Mutating a nanobody against a bleomycin resistance protein

The target was the bleomycin resistance protein from Actinomycetes: MAGRLANRPSITPIFPVHDMPAVRDFWTRAGLRVEEYSPEYAFVMFGDAEVLHLDLAPGLEPERNAAACYIHIADPREWHRRWKEQGLPVSDVVVEPWGMVEFSVRDPSGNLIRMGRND

The starting binder was this nanobody, numbered sequentially along its chain: QVQLQESGGGLVQAGGSLRLSCAASGSDFSIARMGWYRQAPGKEREFVATITAIGVTYYADSVKGRFTISRDNAKNTVYLQMNSLKPEDTAVYYCAVRYSPPNRYSPELDYWGQGTQVTVSS

Predicted starting complex, target first:
Amino acid sequence: MAGRLANRPSITPIFPVHDMPAVRDFWTRAGLRVEEYSPEYAFVMFGDAEVLHLDLAPGLEPERNAAACYIHIADPREWHRRWKEQGLPVSDVVVEPWGMVEFSVRDPSGNLIRMGRND
Amino acid sequence: QVQLQESGGGLVQAGGSLRLSCAASGSDFSIARMGWYRQAPGKEREFVATITAIGVTYYADSVKGRFTISRDNAKNTVYLQMNSLKPEDTAVYYCAVRYSPPNRYSPELDYWGQGTQVTVSS
């Protein structure tokens, strides 16, 4: 048996993708490194952190994909500017009365990425 | 060690039906994605259908409405009901089980059966 897990929870989202090259290109344009484990599985990295995983699901219909994650970040406006400049189809930045600052984008396989800060 | 055994293939006339079965052993499949792929002579293996651990199904466009994937977790078995068969469906059909790696250093966790021949005559 490989080494045992630490006795505290951690989470890495796993997104289904119907088109691995397209989603790999999406994350590369987003400024994150994509490490290929196999043609069917990849890791999206920021520094040493595994931000999320990509798992090939060839029959996935992007319009019906309900997968989502929320990425907490200190400066959502800076990330929005960078992603918009790279041509990613980001939403407008939304500022809620309770202090939420966030935006969203869908990758080519329909996974929803919300990126924001909740004061 | 995961082992997969397909059955139910054979020769059938166009318009007919077949039901493929894939029995799995050697691991807990209640959390695994299971699926069917096929390979015709001289062509690359192609996706047919998949079913997630919780029963969500996906189909290739070429088989939508004609094929149905299902699973019986108590028997560790996945099925492919193939209706309205066409000569273009002729292929070796492979069962596959997929687990996701837990981290970037984990070995690949995909397992394949040996295949069962389906031949659809015109």
């Amino acid at each position: 048996m490989a080494g045992r897990l630490a006795n505290r929870p951690s989470i890495t989202p796993i997104f289904p993708v119907h088109d691995m090259p397209a989603v790999r290109d999406f994350w590369t344009r987003a400024g994150l490194r994509v490490e290929e484990y196999s043609p069917e599985y990849a890791f999206v990295m920021f520094g040493d952190a595994e931000v999320l995983h990509l798992d090939l699901a060839p029959g996935l219909e992007p319009e019906r994909n309900a997968a989502a994650c929320y990425i907490h970040i200190a400066d959502p406006r800076e990330w929005h500017r960078r992603w918009k400049e790279q041509g990613l189809p980001v939403s407008d930045v939304v500022v809620e009365p309770w202090g939420m600052v966030e935006f969203s984008v869908r990758d080519p396989s329909g996974n929803l990425i919300r990126m924001g800060r909740n004061d | 060690q995961v082992q997969l055994q397909e059955s139910g293939g054979g020769l059938v006339q166009a318009g007919g039906s077949l039901r493929l079965s894939c029995a799995a052993s050697g691991s807990d499949f209640s959390i695994a994605r299971m699926g069917w792929y096929r390979q015709a002579p001289g062509k690359e293996r192609e996706f047919v259908a998949t079913i997630t651990a919780i029963g969500v199904t996906y189909y290739a466009d070429s088989v939508k409405g004609r094929f149905t994937i299902s699973r019986d977790n108590a028997k560790n078995t996945v099925y492919l009901q193939m209706n309205s068969l066409k000569p273009e469906d002729t292929a070796v059909y492979y069962c596959a089980v997929r687990y996701s790696p837990p981290n970037r250093y984990s070995p690949e966790l995909d397992y394949w059966g040996q295949g069962t021949q389906v031949t659809v005559s015109s």

All structures and binding outcomes here are computed predictions, with no experiments behind them.

In the first trial, mutating the binder by S100Q was predicted to make it bind more strongly. Ser100, in the CDR3 loop, had packed against the target's Tyr41 and hydrogen-bonded to its Asp55. Glutamine kept both interactions and also reached the target's Ile14, so the benefit probably came from extra length with a polar tip retained. The binder's Arg104 also gained contact with the target's Glu50. This variant became the running best.

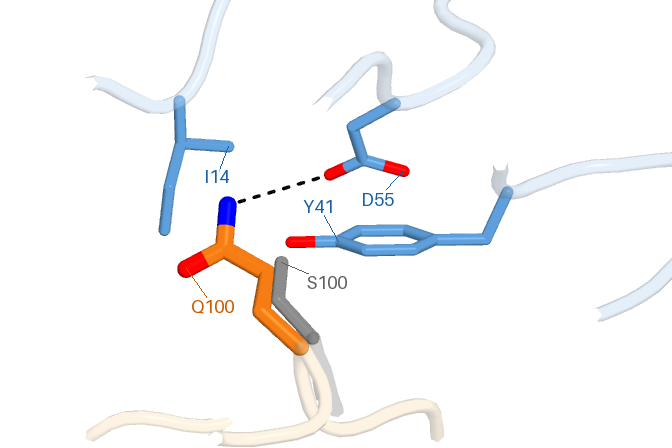
S100Q near the target's Ile14, Tyr41 and Asp55, with the old side chain gray, the new one orange and target residues blue. These views use one predicted model apiece and draw its polar contacts as dashes; the description keeps to bonds found in a majority of the models.

The binder bearing L109Y was predicted to fall far short of the running best. Leu109, in CDR3, had only grazed the target's Tyr37, and the variant could not be placed reliably on the target. So small a contact does not explain so large a loss. Leucine stayed.

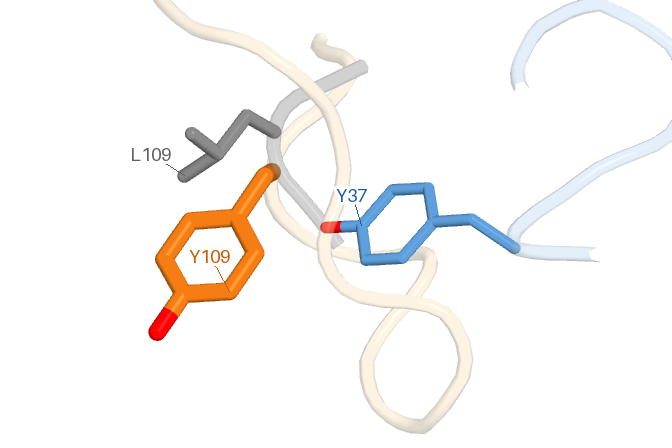
L109Y laid onto the earlier design's pose, with the target's Tyr37.

The P101T variant, modelled with the target, appeared to be a much weaker binder. Pro101, in CDR3, had rested against the target's Tyr37 and Tyr41, and with threonine no dependable binding arrangement emerged. Proline both stacks well on aromatic rings and restricts the backbone, and either property may have been missed.

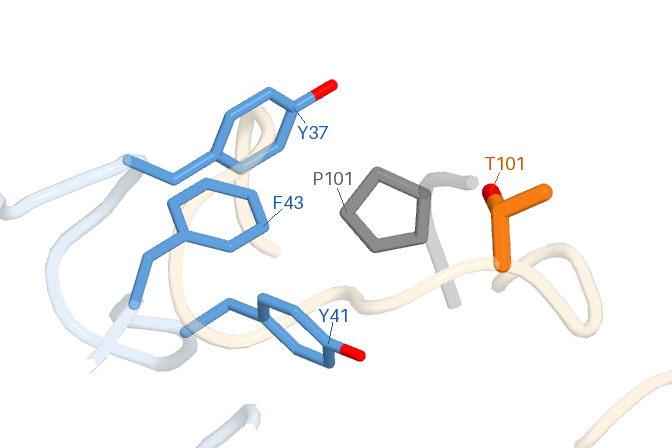
P101T laid onto the earlier design's pose, with the target's Tyr37, Tyr41 and Phe43.

With P101I, the binder was expected to bind far less strongly. Isoleucine offered the target's two tyrosines a wholly nonpolar side chain, yet the position of the binder again became uncertain. Hydrophobicity alone did not seem to replace the proline ring.

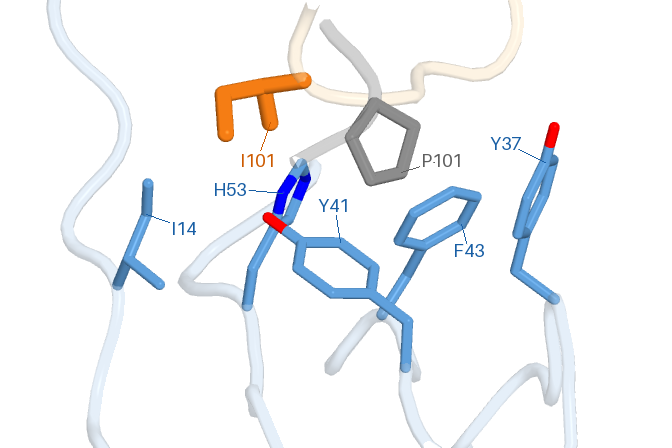
P101I with the target's Ile14, Tyr37, Tyr41, Phe43 and His53.

The binder bearing Y58L+S106N greatly underperformed the running best in the prediction. Tyr58, in CDR2, had covered the target's Ala57, Gly59 and Leu60, while Ser106, in CDR3, had hydrogen-bonded through its backbone to the target's Tyr37. The variant gave no trustworthy complex, and the loss could not be assigned to either mutation alone. Both were dropped.

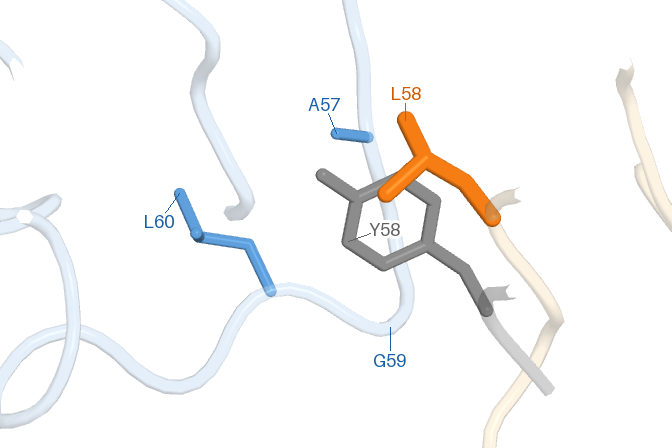
Y58L with the target's Ala57, Gly59 and Leu60.

Modelled in complex, the P101F variant looked like a far weaker binder. Phenylalanine can in principle stack with rings such as the target's Tyr37 and Tyr41, but no convincing pose was found. With polar, aliphatic and aromatic replacements all faring badly, proline's compact shape or its hold on the loop seemed the likely requirement, and it was kept.

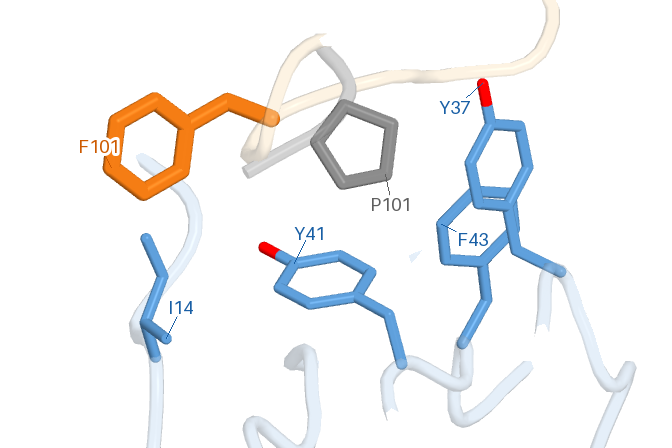
P101F with the target's Ile14, Tyr37, Tyr41 and Phe43.

Mutating the binder by V56I+D110K was predicted to strengthen binding. Position 56, in CDR2, made no consistent contact with either side chain. In CDR3, Asp110 had sat near the target's Glu40, negative beside negative, and lysine turned that pairing into a salt bridge. Meanwhile, the binder's Arg98 lost its own bridge to Glu40, and the binder's Glu108 lay close to that same acid. The charge reversal is the more visible explanation, though neither mutation was tested alone. Both entered the running best.

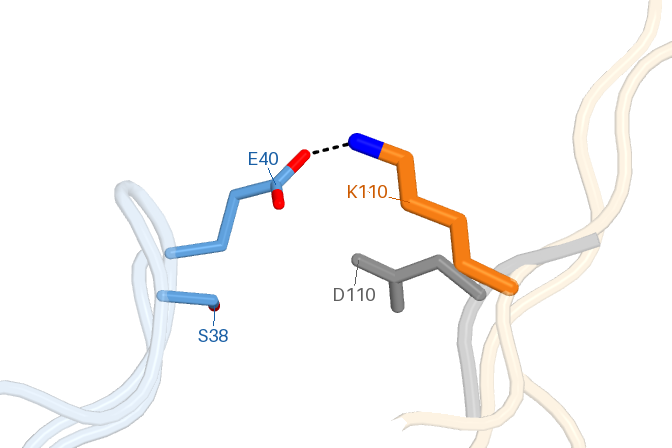
D110K with the target's Ser38 and Glu40.

The binder bearing Q100L was predicted to perform far below the running best. Leucine still packed against the target's Ile14 and Tyr41, but it pressed on Asp55 without being able to hydrogen-bond to it. Covering a carboxylate with a nonpolar group is usually costly, which may account for the drop. Although the binder's Arg98 regained its bridge to the target's Glu40, its Phe47, Tyr58 and Lys64 lost contacts with the target's Pro58, Ala57 and Glu61, respectively. Glutamine stayed.

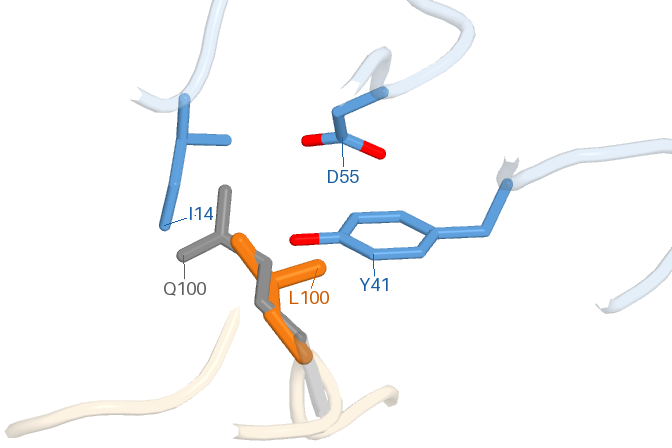
Q100L with the target's Ile14, Tyr41 and Asp55.

The S106W variant was seemingly a weaker binder when modelled with the target. Tryptophan kept the backbone hydrogen bond to the target's Tyr37 and added nothing despite its bulk. The unchanged contacts do not account for the decline, and serine was retained.

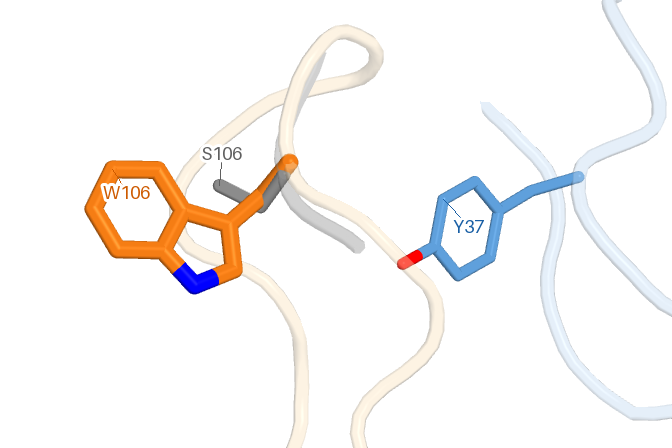
S106W with the target's Tyr37.

Given P107A, the binder was expected to bind less strongly. This CDR3 position also met the target's Tyr37 through a backbone hydrogen bond, which alanine preserved. The contacts therefore offered no explanation, though proline may have helped hold the loop in its binding shape. It remained in place.

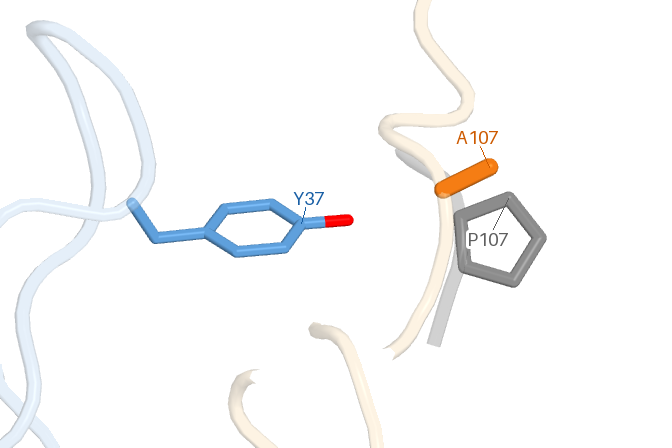
P107A with the target's Tyr37.

The binder bearing R98K underperformed the running best in the prediction. Arg98, in CDR3, had formed a salt bridge with the target's Asp55, hydrogen-bonded to the backbone of its Leu56 and packed on its Glu40. Lysine made only a salt bridge to Glu40. Contacts shifted elsewhere too: the binder's Thr52, Ile54 and Ile56 gained packing, while its Phe47 and Tyr58 lost some. Positive charge alone was apparently insufficient, perhaps because arginine's broad guanidinium group can serve several partners at once. Arginine stayed.

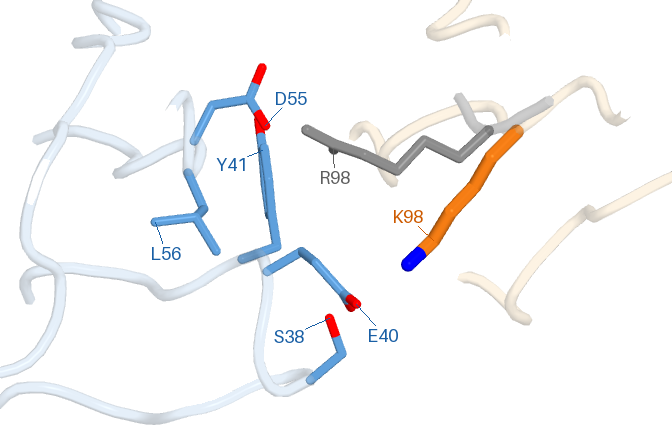
R98K with the target's Ser38, Glu40, Tyr41, Asp55 and Leu56.

In the modelled complex, the Y58W variant appeared to be a stronger binder. Tyrosine had lain against the target's Ala57, Gly59 and Leu60. Tryptophan covered Ala57, Pro58 and Gly59 instead, and the binder's Ile56 now packed on the target's Gly59 and Leu60. The wider ring plausibly suited this loop of small, nonpolar residues. The gain came despite the binder's Phe47 losing the target's Pro58, its Lys64 losing a salt bridge to Glu61, and its Arg98 no longer packing on Glu40. Y58W joined the running best.

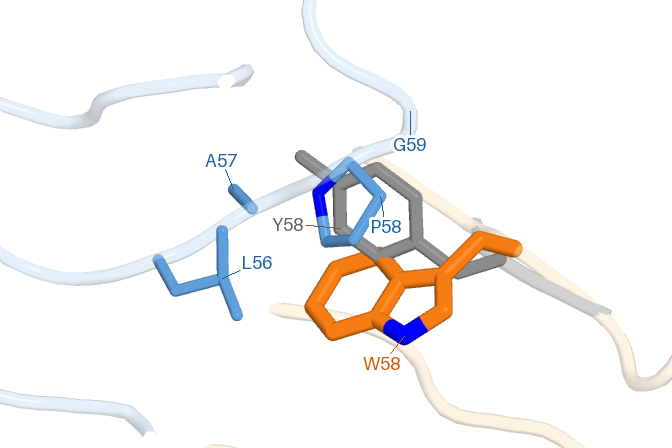
Y58W with the target's Leu56, Ala57, Pro58 and Gly59, the old binder laid onto the new pose.

Mutating the binder by R104T was predicted to weaken binding greatly. Arg104, in CDR3, had made a salt bridge with the target's Glu35, packed on its Phe43, Met45 and Glu50, and hydrogen-bonded to the backbone of its Asp48. Its own backbone had also bonded to Glu50. Threonine kept only the Phe43 contact, probably being too short and lacking the charge for this acid-rimmed hydrophobic patch. New contacts from the binder's Arg98 and Pro101 did not compensate, and the mutation was discarded.

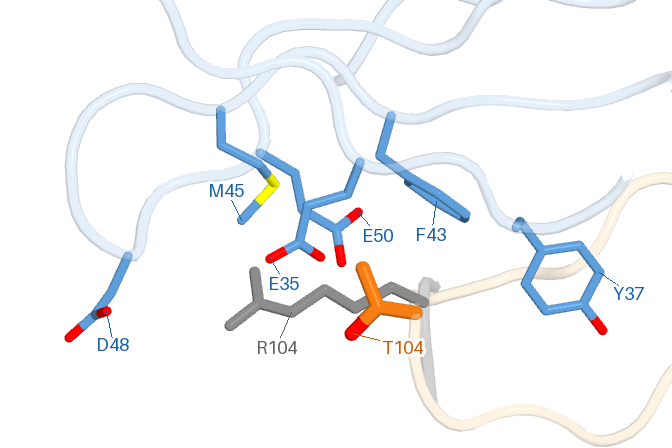
R104T with the target's Glu35, Tyr37, Phe43, Met45, Asp48 and Glu50.

The binder bearing R104K+L109F was predicted to trail the running best. Lysine preserved most of arginine's interactions, including the salt bridge to the target's Glu35, but lost the bond to Asp48 and lay near the target's positively charged Arg33. Phe109 gave up leucine's faint touch on the target's Tyr37. Either mutation could have caused the loss, and neither was kept. Still, the milder decline than with R104T fitted a preference for a long, positive side chain at 104.

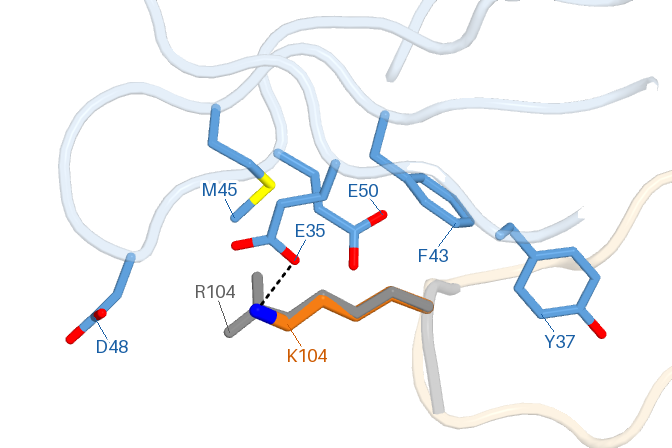
R104K with the target's Glu35, Tyr37, Phe43, Met45, Asp48 and Glu50.

The P101D+L109V variant, modelled with the target, seemed a much weaker binder. It had no reliable pose in which to follow the former contacts of Pro101 with the target's Tyr37 and Tyr41, or of Leu109 with Tyr37. Losing the proline was a plausible cause, given the earlier trials, but valine's share could not be separated. Both were rejected.

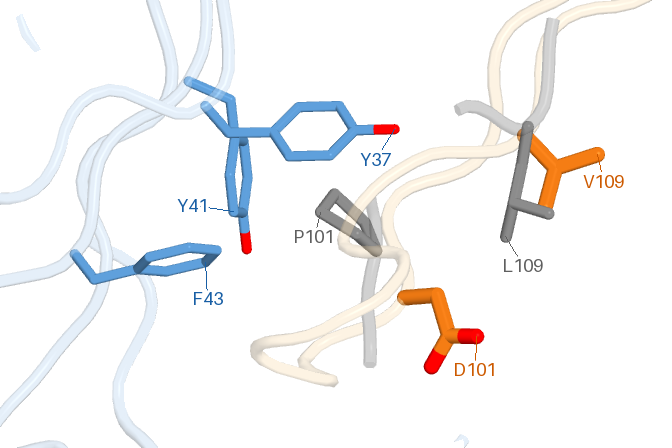
P101D+L109V with the target's Tyr37, Tyr41 and Phe43.

With T57I, the binder was expected to bind about as strongly as before. Both side chains at this CDR2 position merely brushed the target's Gly59, which probably left their chemistry little to act on. The binder's Ile56 picked up a contact with the target's Ala57 without evident benefit, and the running best was unchanged.

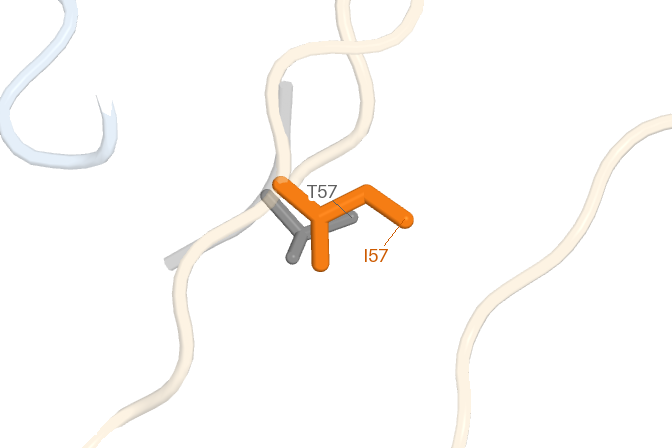
T57I, with no target residue near enough to be drawn.

The binder bearing Q100P fell short of the running best in the prediction. Proline kept the packing on the target's Tyr41 but lost both Ile14 and the hydrogen bond to Asp55, and the binder's Trp58 lost contact with the target's Gly59. The decline was smaller than with leucine, perhaps because proline did not press a nonpolar group onto Asp55. Glutamine was retained.

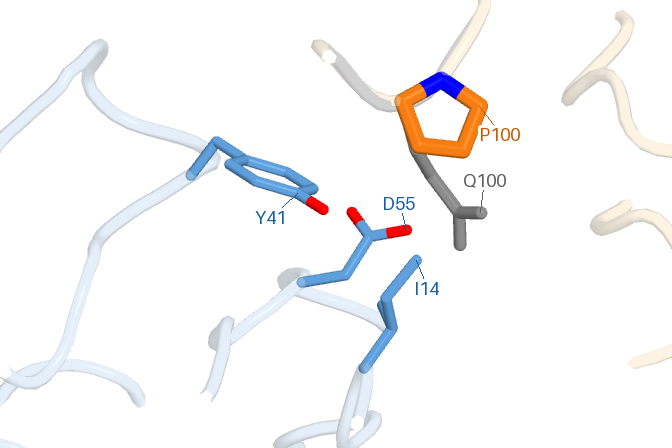
Q100P with the target's Ile14, Tyr41 and Asp55.

The best design overall carried V56I+Y58W+S100Q+D110K. It had a confidently modelled interface and was predicted to bind far better than the starting nanobody.

Its sequence was: QVQLQESGGGLVQAGGSLRLSCAASGSDFSIARMGWYRQAPGKEREFVATITAIGITWYADSVKGRFTISRDNAKNTVYLQMNSLKPEDTAVYYCAVRYQPPNRYSPELKYWGQGTQVTVSS

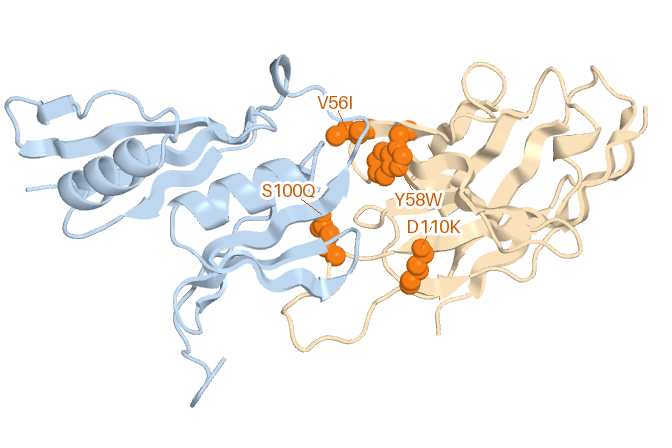
The final complex, with the target pale blue, the binder pale orange and the side chains that differ from the start as orange spheres.

The predictions favored a binder that surrounded the target's Asp55 with polar partners: salt bridges from the binder's Arg33 in CDR1 and Arg98, and a hydrogen bond from Gln100, which was also long enough to reach the target's Ile14. They favored proline at binder position 101, against the target's Tyr37 and Tyr41, and arginine at 104, spanning the target's Phe43 and Met45 and the acids around them. The backbone of binder residues 106 to 108 bonded to Tyr37, with serine preferred at 106 and proline at 107.

In CDR2, the predictions favored tryptophan at 58, with Ile56 alongside, covering the target from Ala57 to Leu60, while position 57 accepted either residue tried. Lysine at 110 looked preferable to an acid near the target's Glu40, although it was never tested alone and its salt bridge was not among the final design's main contacts. The changes to avoid, on these predictions, were replacing Pro101 or Pro107, shortening either Arg98 or Arg104, removing the polar group at 100, and introducing tryptophan at 106 or tyrosine at 109.